Side-chain substitutions in a minibinder against an FeS cluster biogenesis domain-containing protein

The site on this FeS cluster biogenesis domain-containing protein is chemically mixed: aromatic rings and leucines lie among acidic and basic side chains, and much of the surface is loop. A binder must cover the nonpolar patches without leaving nearby polar groups short of partners. The binder here is a helical protein of 89 residues. All structures, and all gains or losses in binding, are computed rather than measured.

Target sequence: MKLTFTPQAQQRLQKYLQPDSKLILDFDDGVGPFSKLGNCSLDANFKLIIVSKDAKLPDFNAQLDSNLGPIWYKDYTASQLDEKMEVRFNQTYFTMPLVSEQRTMTDNLEFLDLQEGFSTESAFNGAHDC

Starting binder: GERLVMQVLIQFLLRRYLAGRAPDPAIAQHEIRFFIRHGPERAERHTLGIVRQILQDQGVPPPEAREIRREARPEIEAVIRALERLLRQ

This is the structural model for those sequences.
């Protein structure tokens, strides 16, 4: 599996990336620290999340290649992913589509910067946070 | 101060994305199509999600961003209700 960020997506995300950053592609099935609490996307069980290398995320135990480095995901969610995926950025609408050769996986991949920690903030980012 | 600047930015973004009184026609068409396809509740969530993404890119701390979105919600609802009225005509 491979995930490619378009130049526009890279340009949007570049300011968040640090040498110790860890990128996560989360299919939110209601299990794990990033559950659908605070999910603003319409169809989205998909989130792109950045955490520090020190984050304890044992459920995110598989990786795929990308042009921004390894992307971690939950191995049992592999059936929800496609072999060649692309993250785009539409600056006009401020949306970040996730697509593959077969389909549009979501019209807007939700991006969360959690490098300063997420335990307390995640508890306060419930469904009403949208 | 900084809160006021963010409130003005949110009003500008709401007008740009929610087809306020004089938005870019392409953005207005996109938001109207989104509303027709998904309905008013999902359109509200989508718009608040866009605001969250913009505030995050601006470096607004999460508690402050949450407060800004809470304050913006009634205006987003009002725009969506206006869209519902227009589409019934």
């Amino acid at each position: 599996m491979k995930l490619t960020f378009t130049p526009q997506a890279q340009q949007r995300l570049q300011k968040y990336l640090q040498p110790d950053s860890k990128l996560i592609l989360d299919f939110d099935d209601g299990v794990g620290p990033f559950s659908k609490l605070g999910n603003c996307s319409l169809d989205a069980n998909f989130k792109l999340i950045i955490v520090s290398k020190d984050a304890k995320l044992p459920d995110f135990n598989a990786q795929l290649d990308s042009n921004l480095g390894p992307i971690w995901y939950k191995d049992y969610t592999a059936s929800q992913l496609d072999e060649k995926m692309e993250v785009r950025f539409n600056q006009t609408y401020f949306t970040m589509p996730l697509v593959s050769e077969q389909r549009t996986m979501t019209d807007n991949l939700e991006f969360l910067d959690l490098q300063e920690g997420f335990s307390t903030e995640s508890a306060f980012n419930g469904a009403h946070d949208c | 101060g900084e809160r006021l600047v963010m409130q003005v930015l949110i009003q500008f973004l709401l007008r740009r994305y929610l087809a306020g009184r004089a938005p870019d026609p392409a953005i207005a068409q996109h938001e109207i199509r989104f509303f027709i396809r998904h309905g008013p509740e999902r359109a509200e969530r989508h718009t608040l999600g866009i605001v969250r993404q913009i505030l995050q890119d601006q470096g607004v701390p999460p508690p402050e961003a949450r407060e800004i979105r809470r304050e913006a919600r009634p205006e987003i609802e009002a725009v969506i209700r206006a869209l519902e009225r227009l589409l019934r005509q």

Every substitution is in the binder. Each mutant is compared with the parent sequence, meaning the best design up to that point.

1. Model output for I50V: essentially unaltered binding to the target. Isoleucine 50, in helix 3, only grazes the target's Y93, F94 and T95, and valine grazes these and N108. Binder H38 loses contact with target L42. The deleted methyl group probably contributes little, and the parent is kept.

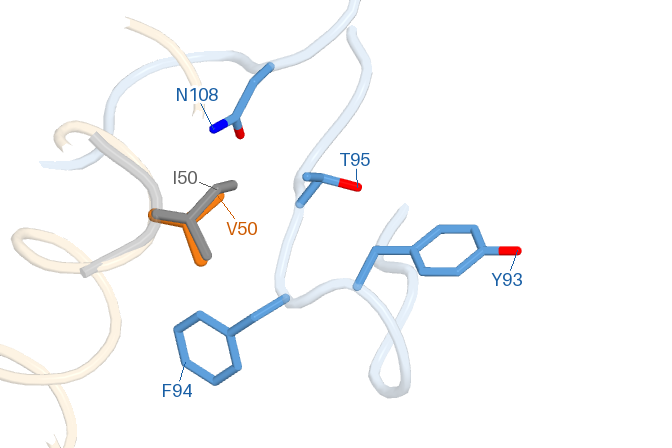
I50V beside target Y93, F94, T95 and N108, with the old side chain gray, the new one orange and target residues blue. In every panel, a dashed line is a polar contact in that particular model; the description keeps to bonds found in a majority of the models.

2. Applied to the parent sequence, R52L is predicted to be about binding-neutral. Leucine cannot keep this helix 3 arginine's salt bridge with target E110, and the binder shifts. Its F34, H38 and R42 leave target L42, while new contacts, including a salt bridge from binder R66 to target D129, may compensate. The parent stays.

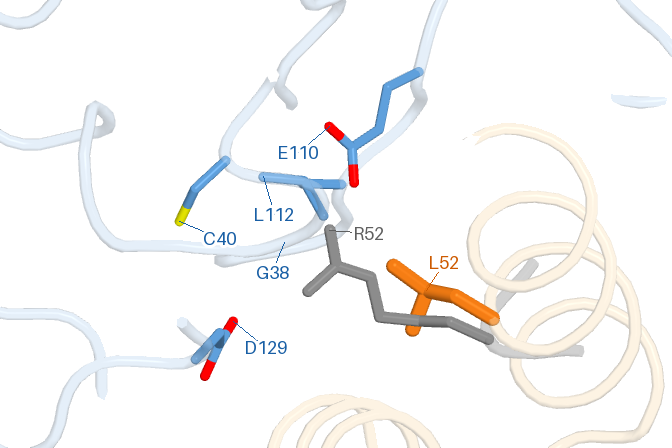
R52L with target G38, E110 and L112.

3. In the presence of Q56W, predicted binding appears greatly diminished. Glutamine 56, in helix 3, lies against target Y16 and F111 and hydrogen-bonds to the backbone of target F111 and D113. The tryptophan mutant cannot be placed reliably, plausibly because a bulky indole cannot reproduce the amide's bonds.

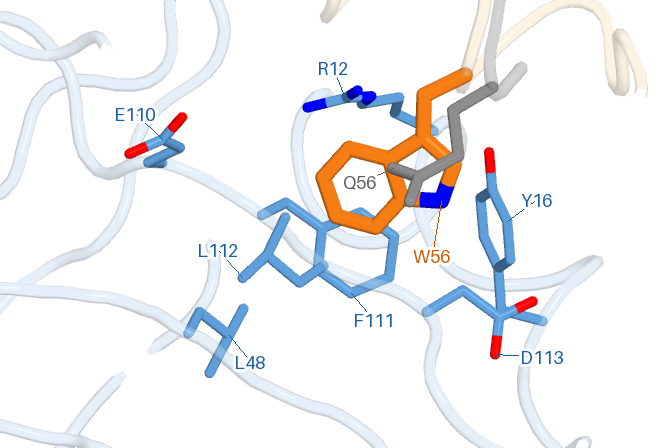
Q56W laid onto the earlier design's pose, near target Y16, F111 and D113.

4. Model output for Y17A with D57E: impaired binding. Binder position 17, in helix 1, has no lasting target contact either way. In helix 3, E57 keeps aspartate's salt bridge with target R12, but the main chain at binder 56 and 57 no longer hydrogen-bonds to target Y16. The longer acid may fit less well, although Y17A could also be responsible.

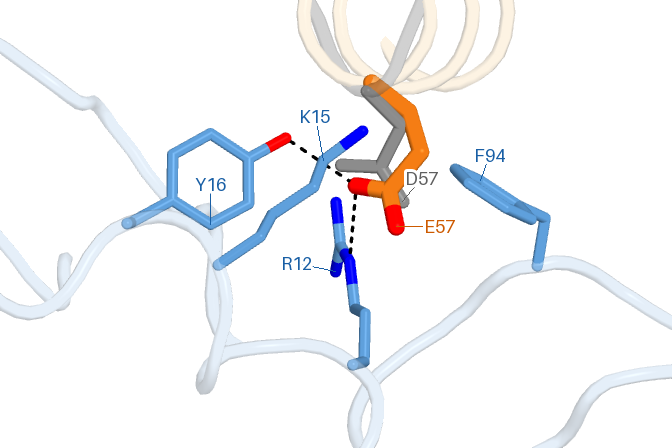
D57E with target R12, K15, Y16 and F94.

5. Applied together, R66W and R73M are predicted to disfavor binding strongly, and no dependable complex emerges. Both lie in helix 4, where R66 has no lasting contact and R73 hydrogen-bonds to the backbone of target H128. Methionine cannot donate that bond, but the two effects cannot be separated.

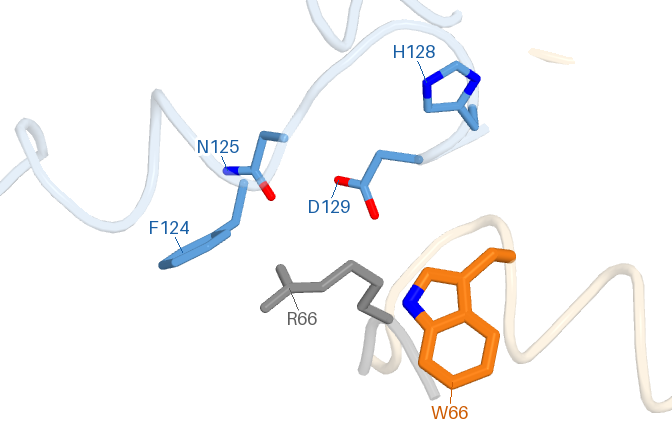
R66W laid onto the earlier design's pose, near target F124, N125, H128 and D129.

6. With R37I and D57L present, modelled binding appears much diminished, and the binder's position becomes uncertain. Binder R37, in helix 2, only brushes target D107, whereas D57 pairs with target R12 and hydrogen-bonds to Y16. Losing that carboxylate is the likelier cause, though it is not tested alone.

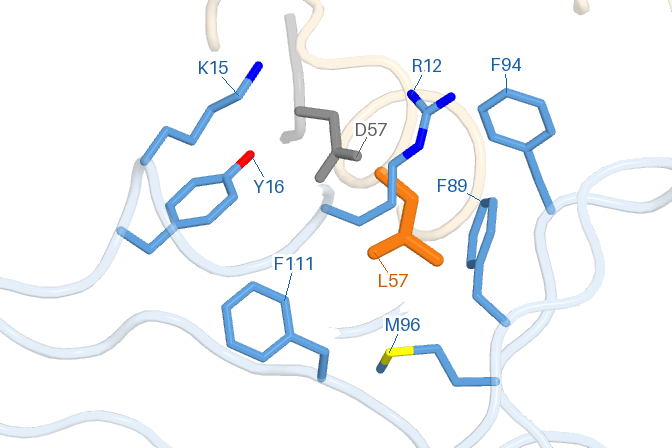
D57L with target R12, K15, Y16 and F94.

7. Model output for Q53L with R73I: severely impaired binding, without a reliable complex. Binder Q53, in helix 3, rests against target F94 and F111 while hydrogen-bonding to R12 and the F111 backbone. Leucine might suit the rings but cannot make those bonds, and isoleucine likewise forfeits R73's bond to target H128. Either loss could matter.

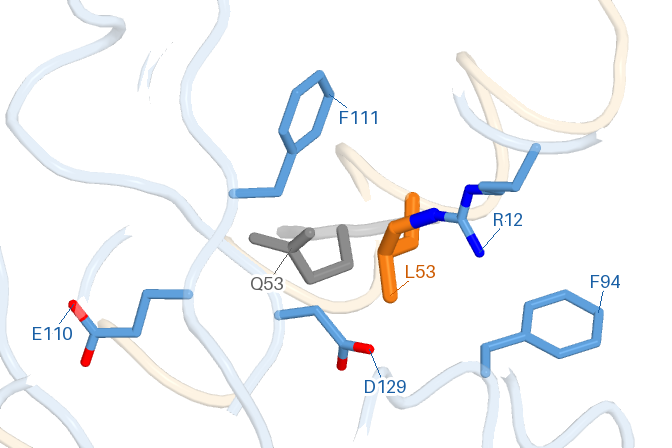
Q53L with target R12, F94, E110 and F111.

8. Applied to the parent sequence, Q56H strongly disfavors computed binding and leaves the placement unresolved. Histidine is polar and smaller than tryptophan, but its rigid ring presumably cannot meet the backbone of target F111 and D113 as glutamine does.

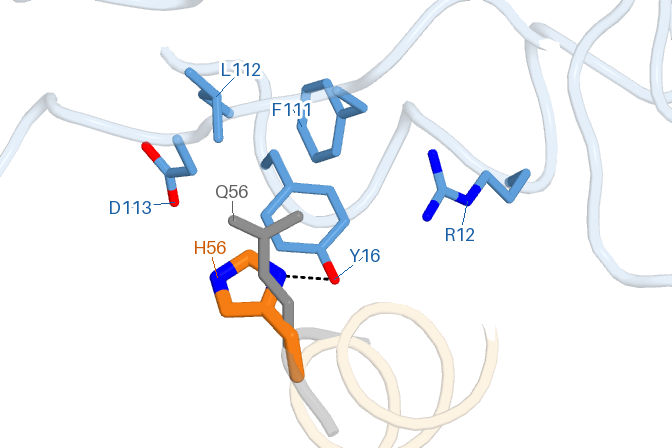
Q56H with target Y16, F111 and D113.

9. In the presence of R42W and R66L, predicted binding falls sharply, and no trustworthy arrangement is found. Binder R42, in helix 3, touches target L42, while R66 has no steady partner. Both changes remove positive charge near acidic target loops, which may be costly, but the parent's contacts do not establish a cause.

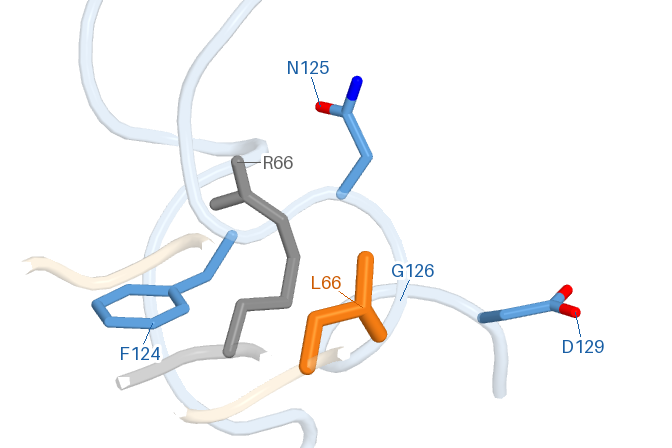
R66L with target F124, N125, G126 and D129.

10. Model output for I27E: roughly unaltered binding. Isoleucine 27, in helix 2, lies against target Y93, and glutamate touches neighboring T92 instead. Tolerance of a charge suggests an exposed edge of the interface. The parent is retained.

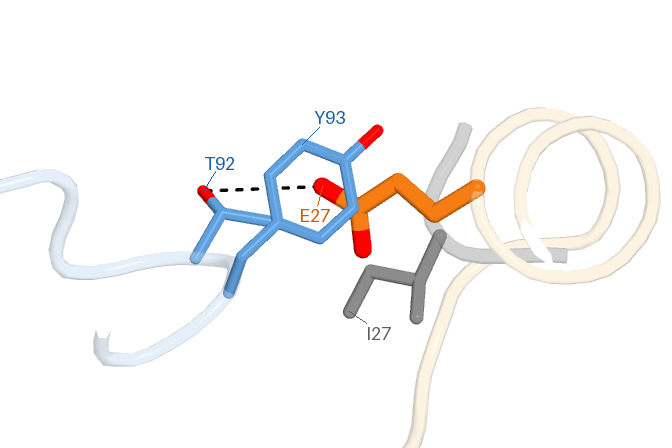
I27E with target T92 and Y93.

11. Applied to the parent sequence, Q56N is predicted to disfavor binding heavily, again with no credible placement. Asparagine keeps the amide but is one methylene shorter. Together with tryptophan and histidine, it suggests that bonding to the backbone of target F111 and D113 requires both glutamine's chemistry and its reach.

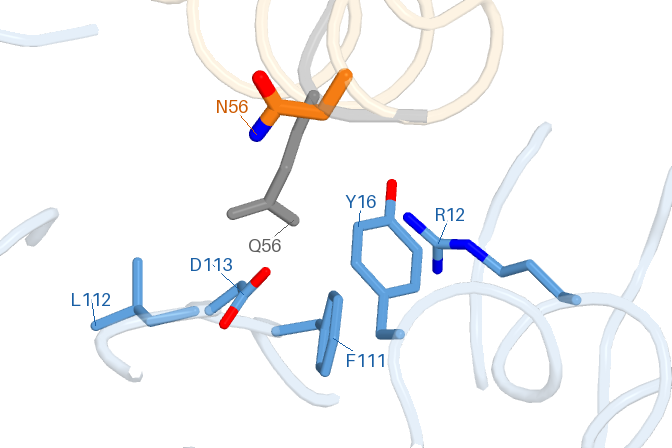
Q56N with target Y16, F111 and D113.

12. In the presence of R69L, modelled binding appears enhanced. This helix 4 arginine hydrogen-bonds to the backbone of target D129, whereas leucine simply rests against that residue. Binder R52 gains contact with target G38 and D129, while binder F34, H38 and R42 lose target L42. A compact side chain may let the target's C-terminal tail settle better, though the contacts do not clearly explain the gain. This mutant becomes the parent.

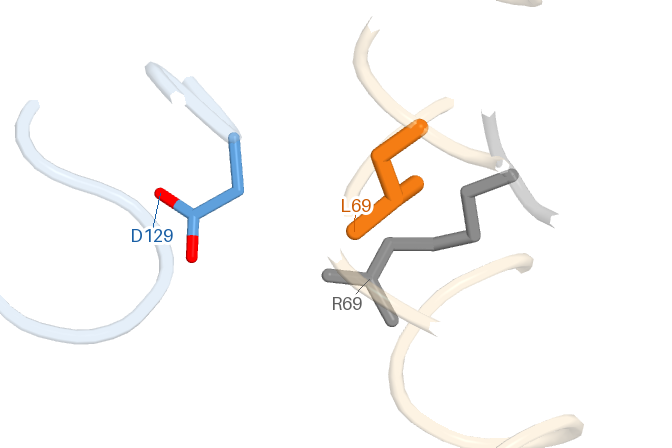
R69L with target D129.

13. Model output for R73L: impaired binding. In the new parent, binder R73 lies against target C130. Leucine touches H128 instead, and binder R52 loses target D129. Arginine's length or charge may suit the acidic tail, an inference consistent with the earlier double mutants carrying methionine or isoleucine here.

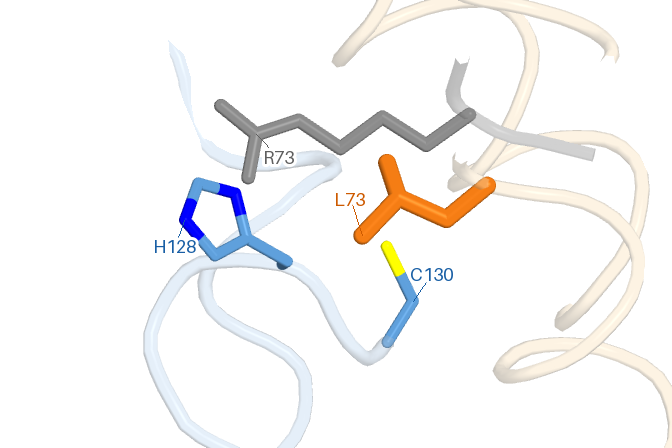
R73L with target H128 and C130.

14. Applied to the parent sequence, R70E is close to neutral for predicted binding. This helix 4 arginine only skims target A127, and glutamate has no lasting contact. Binder R52 loses target D129 and binder D57 lies less closely against target Y16, yet the charge reversal is tolerated, suggesting a peripheral position. The parent stands.

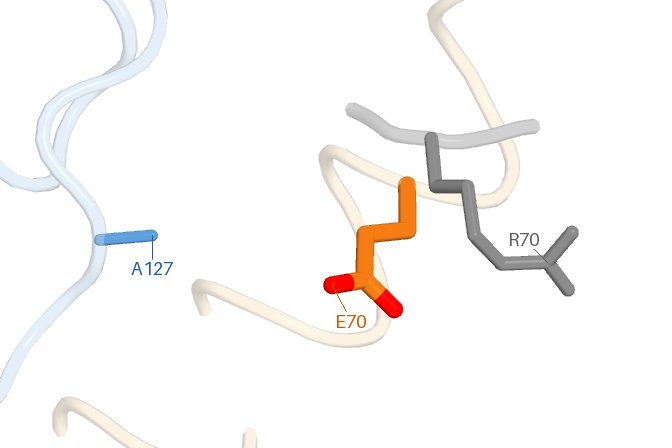
R70E with target A127.

15. In the presence of R42F, computed binding appears greatly diminished. In the current parent, binder R42 forms salt bridges with target D43 and D107. Phenylalanine still touches D43 but offers neither acid a countercharge. This patch probably needs a cation, which would also fit the result for the R42W double mutant.

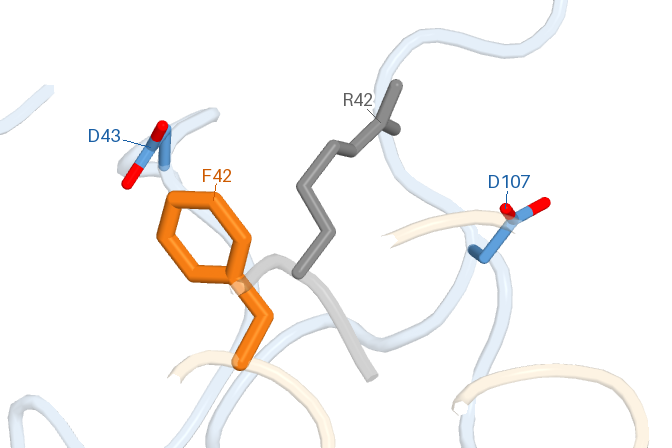
R42F with target D43 and D107.

16. Model output for G49Q with R70Y: greatly improved binding. Glycine 49, in helix 3, hardly reaches target N108. Glutamine extends to target S41, N108 and E110 and hydrogen-bonds to the backbone of L42 and N108, apparently bridging two loops. Binder F34, R42 and H46 gain contact with target L42, although binder R52 loses target D129. Because Y70 has no steady contact, G49Q is the likelier source of the gain, but it is not isolated. Both substitutions are carried forward.

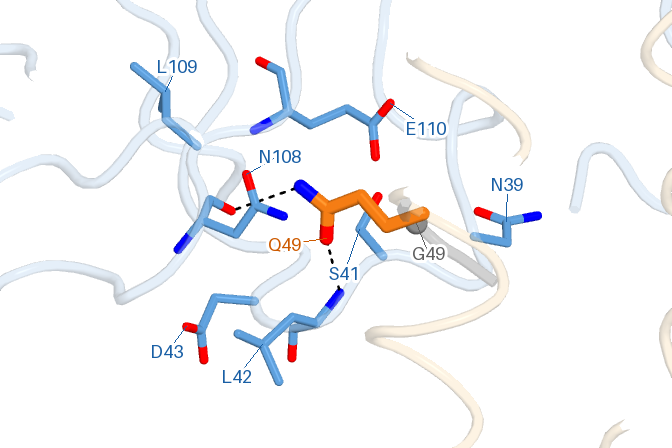
G49Q with target S41, L42, N108 and E110.

17. Applied to this parent, L48M is predicted to be about binding-neutral. Leucine 48, in helix 3, sits against target C40, whereas methionine only brushes C40 and C130. Binder I50 loses target T95, and binder D57 loses a salt bridge with target K15. Either nonpolar side chain seems acceptable, and leucine is kept.

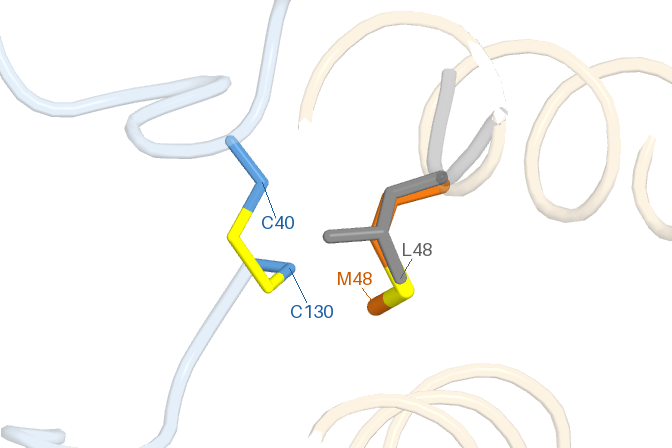
L48M with target C40 and C130.

18. In the presence of Q53N, predicted binding appears diminished. Binder Q53 now hydrogen-bonds to target R12, E110 and the F111 backbone. Asparagine bonds instead to N108 and the F94 backbone and no longer touches F111. Neighbors rearrange, with binder R45 leaving target C40 and S41. The shorter amide finds partners, but they seem to be poorer replacements, so glutamine remains.

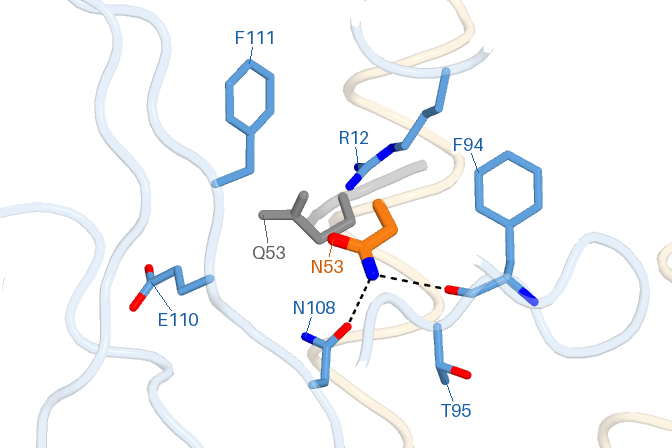
Q53N with target R12, F94, N108, E110 and F111.

The best design overall is mutant 16, which carries G49Q, R69L and R70Y. Its interface is modelled with confidence, and its predicted binding is far better than that of the starting binder.

Final binder: GERLVMQVLIQFLLRRYLAGRAPDPAIAQHEIRFFIRHGPERAERHTLQIVRQILQDQGVPPPEAREILYEARPEIEAVIRALERLLRQ

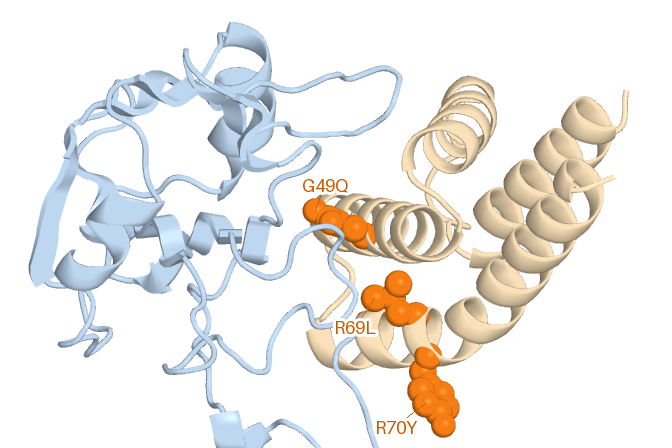
The final complex, with the target pale blue, the binder pale orange and side chains that differ from the start shown as orange spheres.

Against this target, the predictions favor an interface carried by helix 3, with polar side chains of the proper length. Glutamines at binder 53 and 56 reach the target backbone at F111 and D113, and aspartate at 57 meets target R12, K15 and Y16. Glutamine at 49, introduced together with Y70, links the target loops bearing L42 and N108. On the flanks, the predictions favor arginine at binder 42 beside target D43, and leucine at 69 with arginine at 73 beside the target's tail. Helix 2 covers target Y93 and L42, and binder positions 27, 48, 50, 52 and 70 tolerate the changes tried. The changes to avoid are shortening Q53 or Q56, placing a ring at 42 or 56, replacing R73 with a nonpolar residue and, less certainly, altering D57.